User: The target is an Hpt domain-containing protein from Eubacteriales.

Target sequence: MCFSQLLVLIGVDAPDAVARFGGQEALLRRFLLKFPQDPTFGALDAAHNAGDIEALTRQVHTLKGVTANLGLAPLSRLAADYLAALRAGTPLSALDAQYQALCAEYRRVTEAIVQFSAGNPA

Starting antibody Fv: VH: EVQLVQSGAEVKKPGSSVKVSCKASGGIFNNYVYSWVRQAPGQGLEWMGVIVPILDLANYAQKFQGRVTITADESTSTAYMELSSLRSEDTAVYYCARHKIGESPFAYWGQGTLVTVSS VL: NFMLTQPHSVSESPGKTVTISCTRSSGSISDNPVQWYQQRPGSAPTTVIYENSKRASGVPDRFSGSIDSSSNSASLTISGLKTEDEADYYCQSALNPFTPQVFGGGTKLTVL

Predicted structure:
């Protein structure tokens, strides 16, 4: 799998994302390949399981920001919607489907990036 | 309350290096993006580089590539900027600034650190 | 990969209105959010406008920001000028928060 195929797979609009990085595909690639190392989702999942709404809200906000800046549009949209629901005071029991959709998209994106990295060692 | 406190003024000789610290308080350190901006006397603001601690990545302005290193230490809530091979043109006030990831840049600024390069 | 150009200085009397321009050299001004920073002598900059037109907390409503696609520029407008508004003003934009940040050259506002 080449980098352009990875971008399609993970829902990145390549012309837009490359343009956001000054036309430098190598810079986009450098930042994007680091995304699976971001500890935000682990902390997010821990806060969710502990029922710690304030910690969860902080981590979802960070995830939304990182994913938006990297051009991970589907994941960023899911994070934004979940964040809005948390800020509206919606109980976690009513948000299970949204949370599972967020987790599924996160795993889909990070697994694709990790697989690409394994097939394209430095 | 969010604060950025920088290390004190320094006088340096040409050819040496300087390392400026920026201690952050308020919020979770790794949820922010940290930038370094300098201002020579009577001049405008010049961006030097950024560190994104959560991704463990830094990016530098082309002008400073090879001379600048920006680092972050979560355990002490401190960002650093080191500039090597100093010249008189590097005399400036050096600012750190931060913004929360996903929000507008340069939301909070340090007080600035004057670095004077003279023989 | 673009530049932001500001006038070097502007001056105006208390109570009047001033507009500071910020022209983008390539690409569209509307593609990336524009911020405005105020810097008083001897002080660090502070945000006055973010995301083209939003005022930062504590900034008086006499400060406003706008963009104009036809001139490819942003504007900071200060009405009802006060002597405390005397400062340098910088526009800023970037393609991405993780890439090089572009500042305009700054505009010295004198209020007399």
């Amino acid at each position: 799998m080449c980098f352009s195929q990875l971008l399609v797979l993970i829902g990145v609009d390549a012309p837009d994302a490359v343009a956001r990085f000054g036309g430098q595909e190598a810079l986009l690639r450098r930042f994007l390949l680091k995304f699976p190392q971001d500890p935000t989702f682990g902390a997010l999942d821990a806060a969710h399981n502990a029922g710690d709404i304030e910690a969860l809200t902080r981590q979802v906000h960070t995830l939304k920001g990182v994913t938006a800046n990297l051009g991970l549009a589907p994941l960023s949209r899911l994070a934004a919607d979940y964040l809005a629901a948390l800020r509206a005071g919606t109980p976690l029991s009513a948000l299970d489907a949204q949370y599972q959709a967020l987790c599924a998209e996160y795993r889909r994106v990070t697994e694709a990036i990790v697989q690409f990295s394994a097939g394209n060692p430095a | 309350e969010v604060q950025l406190v920088q290390s004190g003024a320094e006088v340096k000789k040409p050819g040496s290096s300087v390392k400026v610290s920026c201690k952050a308080s308020g919020g979770i350190f790794n949820n922010y993006v940290y930038s370094w901006v300098r201002q020579a006397p009577g001049q405008g603001l010049e961006w030097m580089g950024v560190i994104v601690p959560i991704l463990d990545l830094a990016n530098y302005a082309q002008k400073f590539q090879g001379r600048v290193t920006i680092t972050a230490d979560e355990s002490t809530s401190t960002a650093y900027m080191e500039l090597s091979s100093l010249r008189s043109e590097d005399t400036a006030v050096y600012y750190c600034a931060r913004h929360k990831i996903g929000e507008s840049p340069f939301a909070y600024w340090g007080q600035g650190t004057l670095v004077t390069v003279s023989s | 990969n673009f530049m932001l150009t500001q006038p070097h200085s502007v001056s105006e009397s208390p109570g009047k209105t001033v507009t500071i321009s910020c022209t983008r050299s390539s690409g569209s001004i509307s593609d990336n959010p524009v911020q405005w920073y105020q810097q008083r002598p001897g002080s660090a900059p502070t945000t006055v406008i973010y995301e083209n037109s939003k005022r930062a907390s504590g900034v008086p409503d006499r400060f406003s920001g706008s963009i104009d696609s036809s001139s490819n520029s942003a504007s900071l407008t200060i009405s009802g000028l006060k002597t405390e508004d005397e400062a340098d003003y910088y526009c800023q934009s970037a393609l991405n928060p993780f890439t090089p940040q572009v500042f305009g050259g700054g505009t010295k506002l004198t209020v007399l």

All structures here are computer models, and every effect on binding is predicted from them rather than measured.

What does arginine in place of the antibody's H:Lys100 do, numbering each chain sequentially?

Advisor: It is predicted to be advantageous. In CDR-H3, lysine only rests against target His61. Arginine keeps that contact and hydrogen bonds to His61, Thr62 and the backbone of Arg58, probably because its broad guanidinium group can reach several partners at once. Although L:Asn96 loses contact with target Arg20, this variant becomes the current lead.

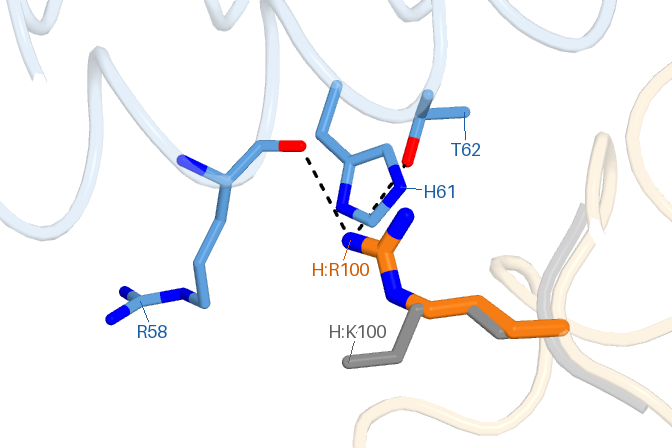
Arginine (orange) in place of H:Lys100 (gray), with target Arg58, His61 and Thr62 in blue. Each close-up shows one of several predicted models, with close polar atoms joined by dashes; the description keeps to bonds found in a majority of the models.

User: What about glutamine in place of H:Leu57, with tyrosine in place of L:Thr99?

Advisor: The pair is expected to reduce affinity sharply. In the current lead, H:Leu57 in CDR-H2 lies against target Arg30, Phe31 and Lys34, while L:Thr99 in CDR-L3 meets target Phe21. The variant cannot be placed reliably, so its contacts are unknown. Added polarity at the first site or bulk at the second could be responsible.

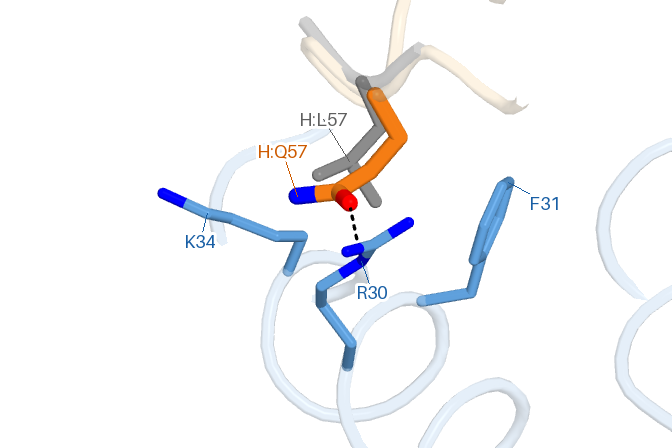
Glutamine in place of H:Leu57, with target Arg30, Phe31 and Lys34.

User: And tyrosine in place of H:Leu57, with leucine in place of L:Phe98?

Advisor: This is a far poorer predicted binder, with no trustworthy bound arrangement. L:Phe98 ordinarily sits among target Phe21, Phe31 and Asn69. Leucine may fill that aromatic patch less well, or tyrosine may crowd its own site; the effects cannot be separated.

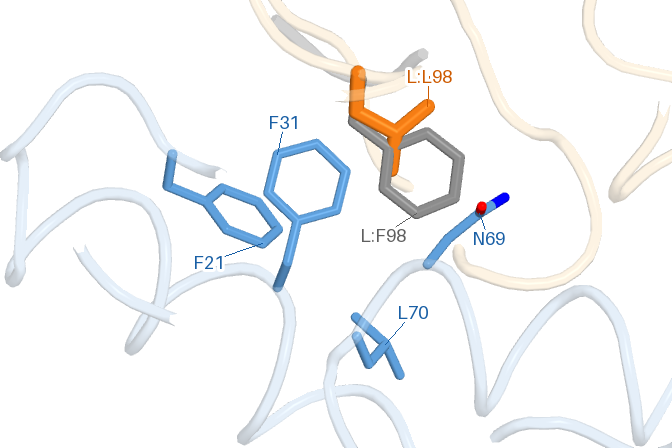
Leucine in place of L:Phe98, overlaid on the earlier design's pose, with target Phe21, Phe31, Asn69 and Leu70.

User: How does leucine in place of H:Ile54 fare alongside asparagine in place of L:Pro97?

Advisor: Together they are predicted to be damaging. Leucine touches target Asp38 and Pro39, as isoleucine does. Asparagine adds hydrogen bonds to target Asn69, which proline simply leans on, but neighbouring L:Asn96 trades its bond to the Asn69 backbone for one to the backbone of target Arg20. Neither substitution can be singled out.

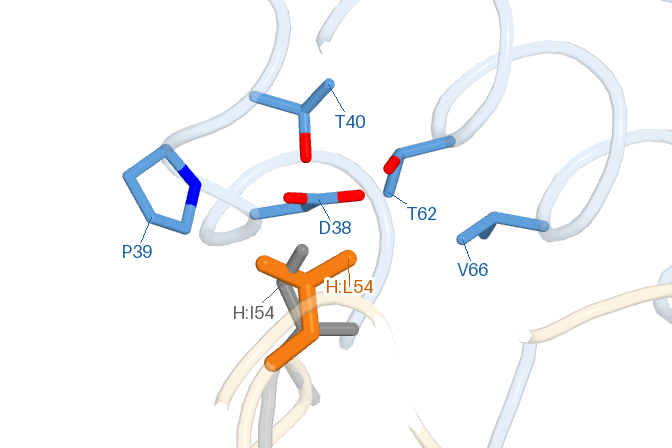
Leucine in place of H:Ile54, with target Asp38, Pro39 and Thr40.

User: What happens with threonine in place of H:Ile54?

Advisor: It is expected to enhance affinity. This CDR-H2 position gives up contact with target Pro39 but now hydrogen bonds to Asp38 and Thr40, and H:Leu55 also settles against Asp38. A small side chain bearing a hydroxyl seems to suit this polar spot better than a hydrocarbon does. Threonine joins H:Arg100 in the current lead.

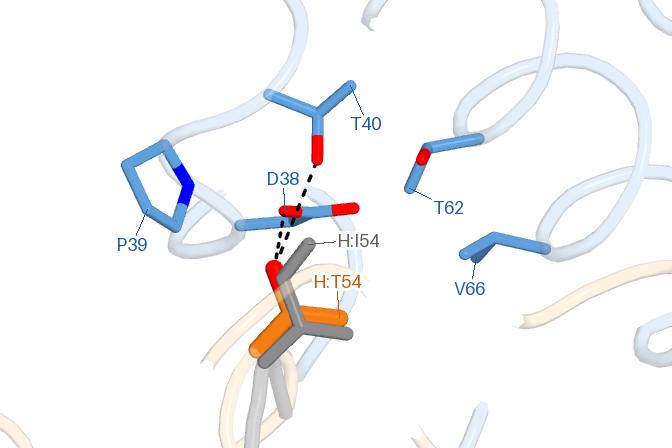
Threonine in place of H:Ile54, with target Asp38, Pro39 and Thr40.

User: What about valine in place of H:Leu57, with glutamine in place of H:His99?

Advisor: This variant is a better predicted binder, and both substitutions carry forward. Valine keeps target Phe31 and Lys34 while letting go of Arg30, and H:Val52 now reaches Phe31 too. The shorter side chain may let the loop settle around that ring. Neither residue at H:99 makes lasting contact with the target, but an indirect effect is possible, so the credit belongs to the pair.

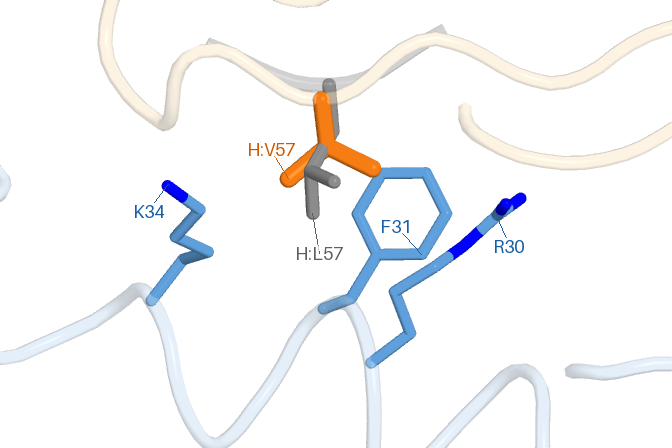
Valine in place of H:Leu57, with target Arg30, Phe31 and Lys34.

User: And aspartate in place of L:Pro97?

Advisor: It is predicted to be tolerated, with essentially no change. Aspartate stays against target Asn69 and adds hydrogen bonds to it, while H:Ile101 loses contact with target Thr62. The new bonds may only repay the cost of shedding water and giving up proline's rigidity. The current lead keeps proline.

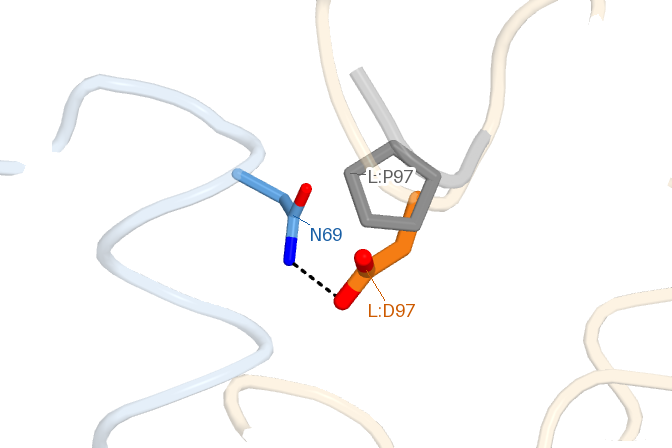
Aspartate in place of L:Pro97, with target Asn69.

User: What follows from isoleucine in place of H:Thr54, with glutamate in place of H:Arg100?

Advisor: The combination is expected to reduce affinity. Isoleucine regains target Pro39 but cannot hydrogen bond to Asp38 or Thr40. Glutamate still touches target His61 but makes none of arginine's hydrogen bonds. A new bond from H:Glu103 to His61 apparently fails to offset these losses.

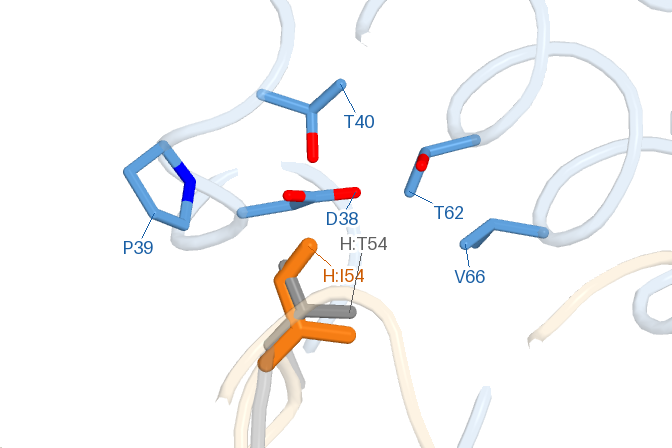
Isoleucine in place of H:Thr54, with target Asp38, Pro39 and Thr40.

User: How about tyrosine in place of L:Pro97?

Advisor: That gives a poorer predicted binder. Tyrosine retains proline's contact with target Asn69 and adds hydrogen bonds to it and to the Gly65 backbone, so the contacts do not explain the result. The large ring may strain the loop.

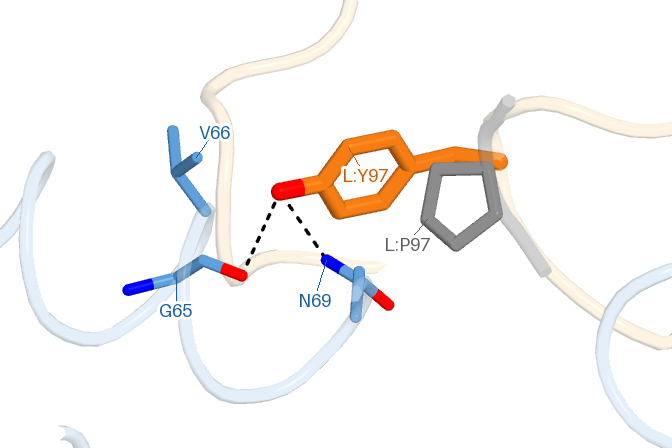
Tyrosine in place of L:Pro97, with target Gly65, Val66 and Asn69.

User: What do tyrosine in place of H:Asn30 and asparagine in place of H:Leu55 do?

Advisor: They are predicted to be severely damaging. In CDR-H1, tyrosine lies against target Pro39, which H:Asn30 only grazes. H:Leu55, however, spans target Lys34, Phe35, Asp38 and Val66, and its replacement keeps only Lys34. H:Thr54 also loses its bond to target Thr40. Lost hydrophobic contact is a plausible cause, though tyrosine may contribute.

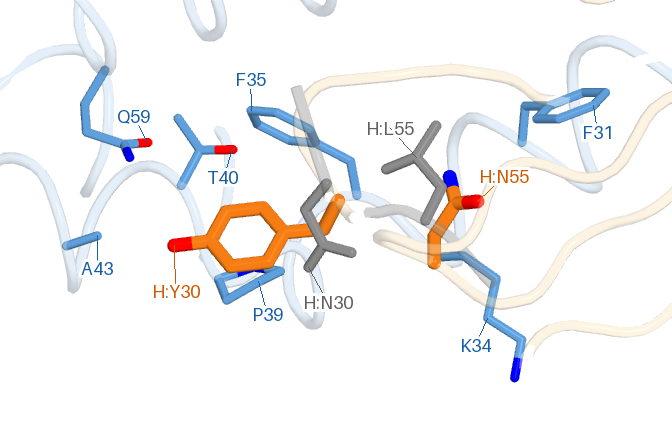
Asparagine in place of H:Leu55 and tyrosine in place of H:Asn30, with target Lys34, Phe35, Pro39 and Thr40.

User: And leucine in place of H:Val52?

Advisor: This substitution is expected to reduce affinity. Either residue touches target Phe31, but with leucine, H:Leu55 loses target Val66, H:Ile101 loses target Thr62, and H:Arg100 no longer bonds to the backbone of target Arg58. The extra length probably nudges the surfaces apart.

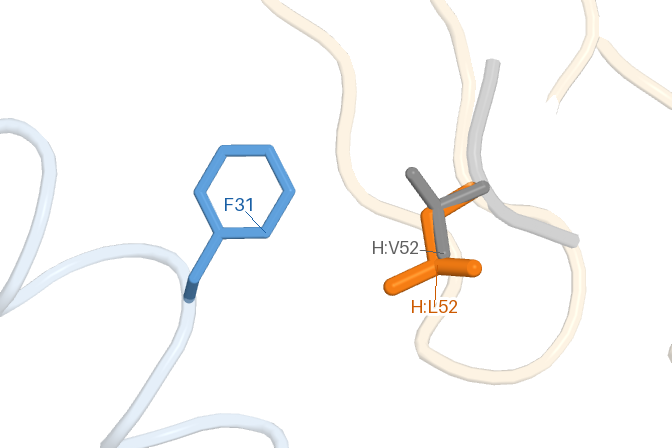
Leucine in place of H:Val52, with target Phe31.

User: What about leucine in place of H:Gly102?

Advisor: The result is a much poorer predicted binder. Glycine just brushes target His61 and Gly65. Leucine presses on both and on Lys64, which also gains a salt bridge with H:Glu103. Yet H:Arg100 loses its close fit against His61 and its bonds to target Arg58 and Thr62. Glycine's small size or flexibility likely lets CDR-H3 lie close to this helix.

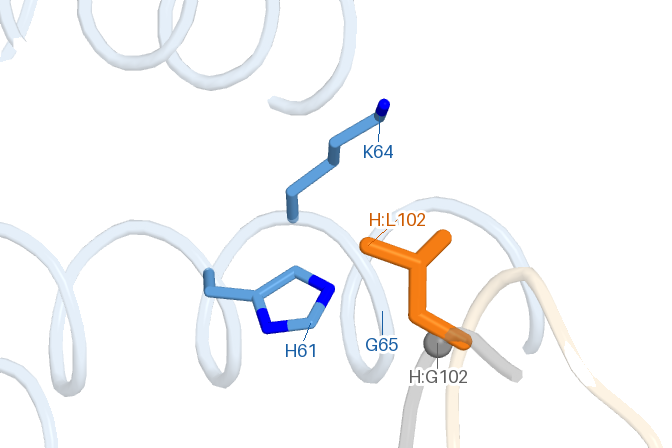
Leucine in place of H:Gly102, with target His61, Lys64 and Gly65.

User: How does tyrosine in place of H:Ala58 fare?

Advisor: It is predicted to be damaging. Both residues bond to target Arg30 through their backbone, and the ring adds no contact. H:Asp56 gains a salt bridge with target Lys34, but H:Leu55 loses that lysine, H:Val52 leaves target Phe31, and H:Arg100 drops its bond to target His61. The bulk seems to disturb the wider fit.

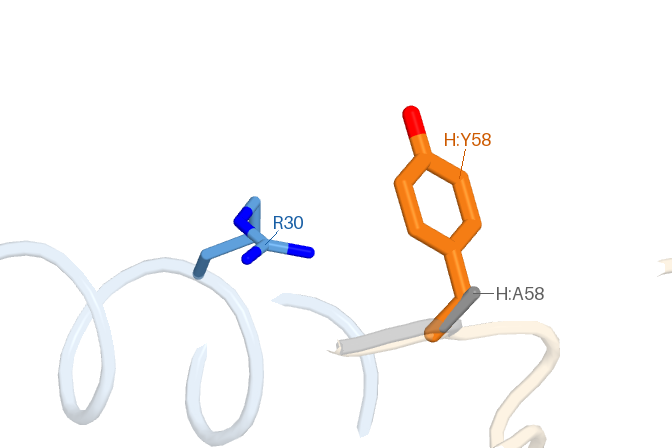
Tyrosine in place of H:Ala58, with target Arg30.

User: And valine in place of H:Leu55, with lysine in place of H:Arg100?

Advisor: These are expected to reduce affinity greatly. Valine keeps target Asp38 and picks up Phe31, but gives up Lys34, Phe35 and Val66. Lysine touches target His61 without arginine's hydrogen bonds. Elsewhere, H:Asn59 loses target Phe31 and H:Ile101 loses target Thr62. The earlier single substitution favors arginine over lysine, but valine's share is uncertain.

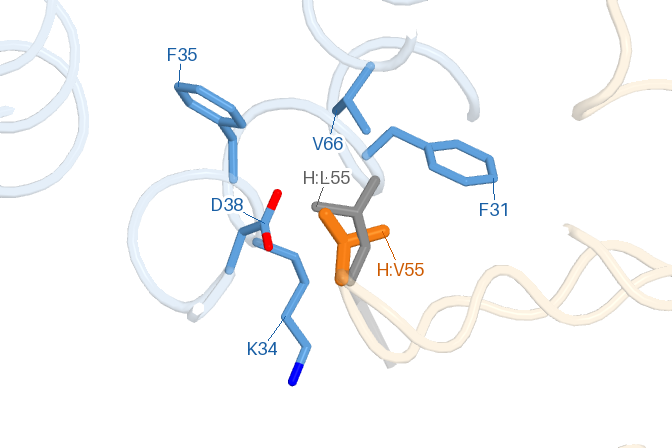
Valine in place of H:Leu55, with target Phe31, Lys34, Phe35, Asp38 and Val66.

User: Which variant comes out best overall?

Advisor: The one carrying H:Thr54, H:Val57, H:Gln99 and H:Arg100. It is a far better predicted binder than the starting antibody, and its interface is modelled with confidence.

Its sequence: VH: EVQLVQSGAEVKKPGSSVKVSCKASGGIFNNYVYSWVRQAPGQGLEWMGVIVPTLDVANYAQKFQGRVTITADESTSTAYMELSSLRSEDTAVYYCARQRIGESPFAYWGQGTLVTVSS VL: NFMLTQPHSVSESPGKTVTISCTRSSGSISDNPVQWYQQRPGSAPTTVIYENSKRASGVPDRFSGSIDSSSNSASLTISGLKTEDEADYYCQSALNPFTPQVFGGGTKLTVL

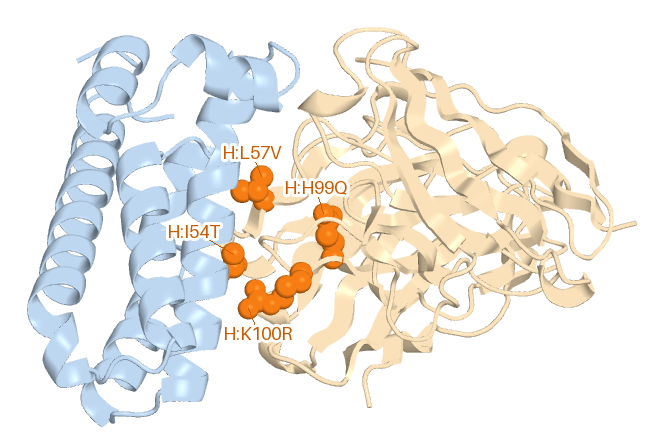
The whole final complex, with the target pale blue, the antibody pale orange and side chains that differ from the start as orange spheres.

User: What does this target want from a binder?

Advisor: The predictions favor hydrogen bonding at two sites, each supported by a single substitution: arginine at H:100 for target Arg58, His61 and Thr62, and threonine at H:54 for target Asp38 and Thr40.

They also favor closely fitted hydrophobic side chains: valines at H:52 and H:57 against target Phe31, leucine at H:55 reaching target Phe35 and Val66, and phenylalanine at L:98 among target Phe21, Phe31 and Leu70. Except at H:52, that evidence comes from paired substitutions and is less certain. At L:97, proline or aspartate serves about equally.

The predictions argue against extra bulk at H:52, H:58 and especially H:Gly102, and against tyrosine at L:97. An added hydrogen bond or salt bridge does not guarantee better predicted binding, particularly when existing contacts are lost along the way.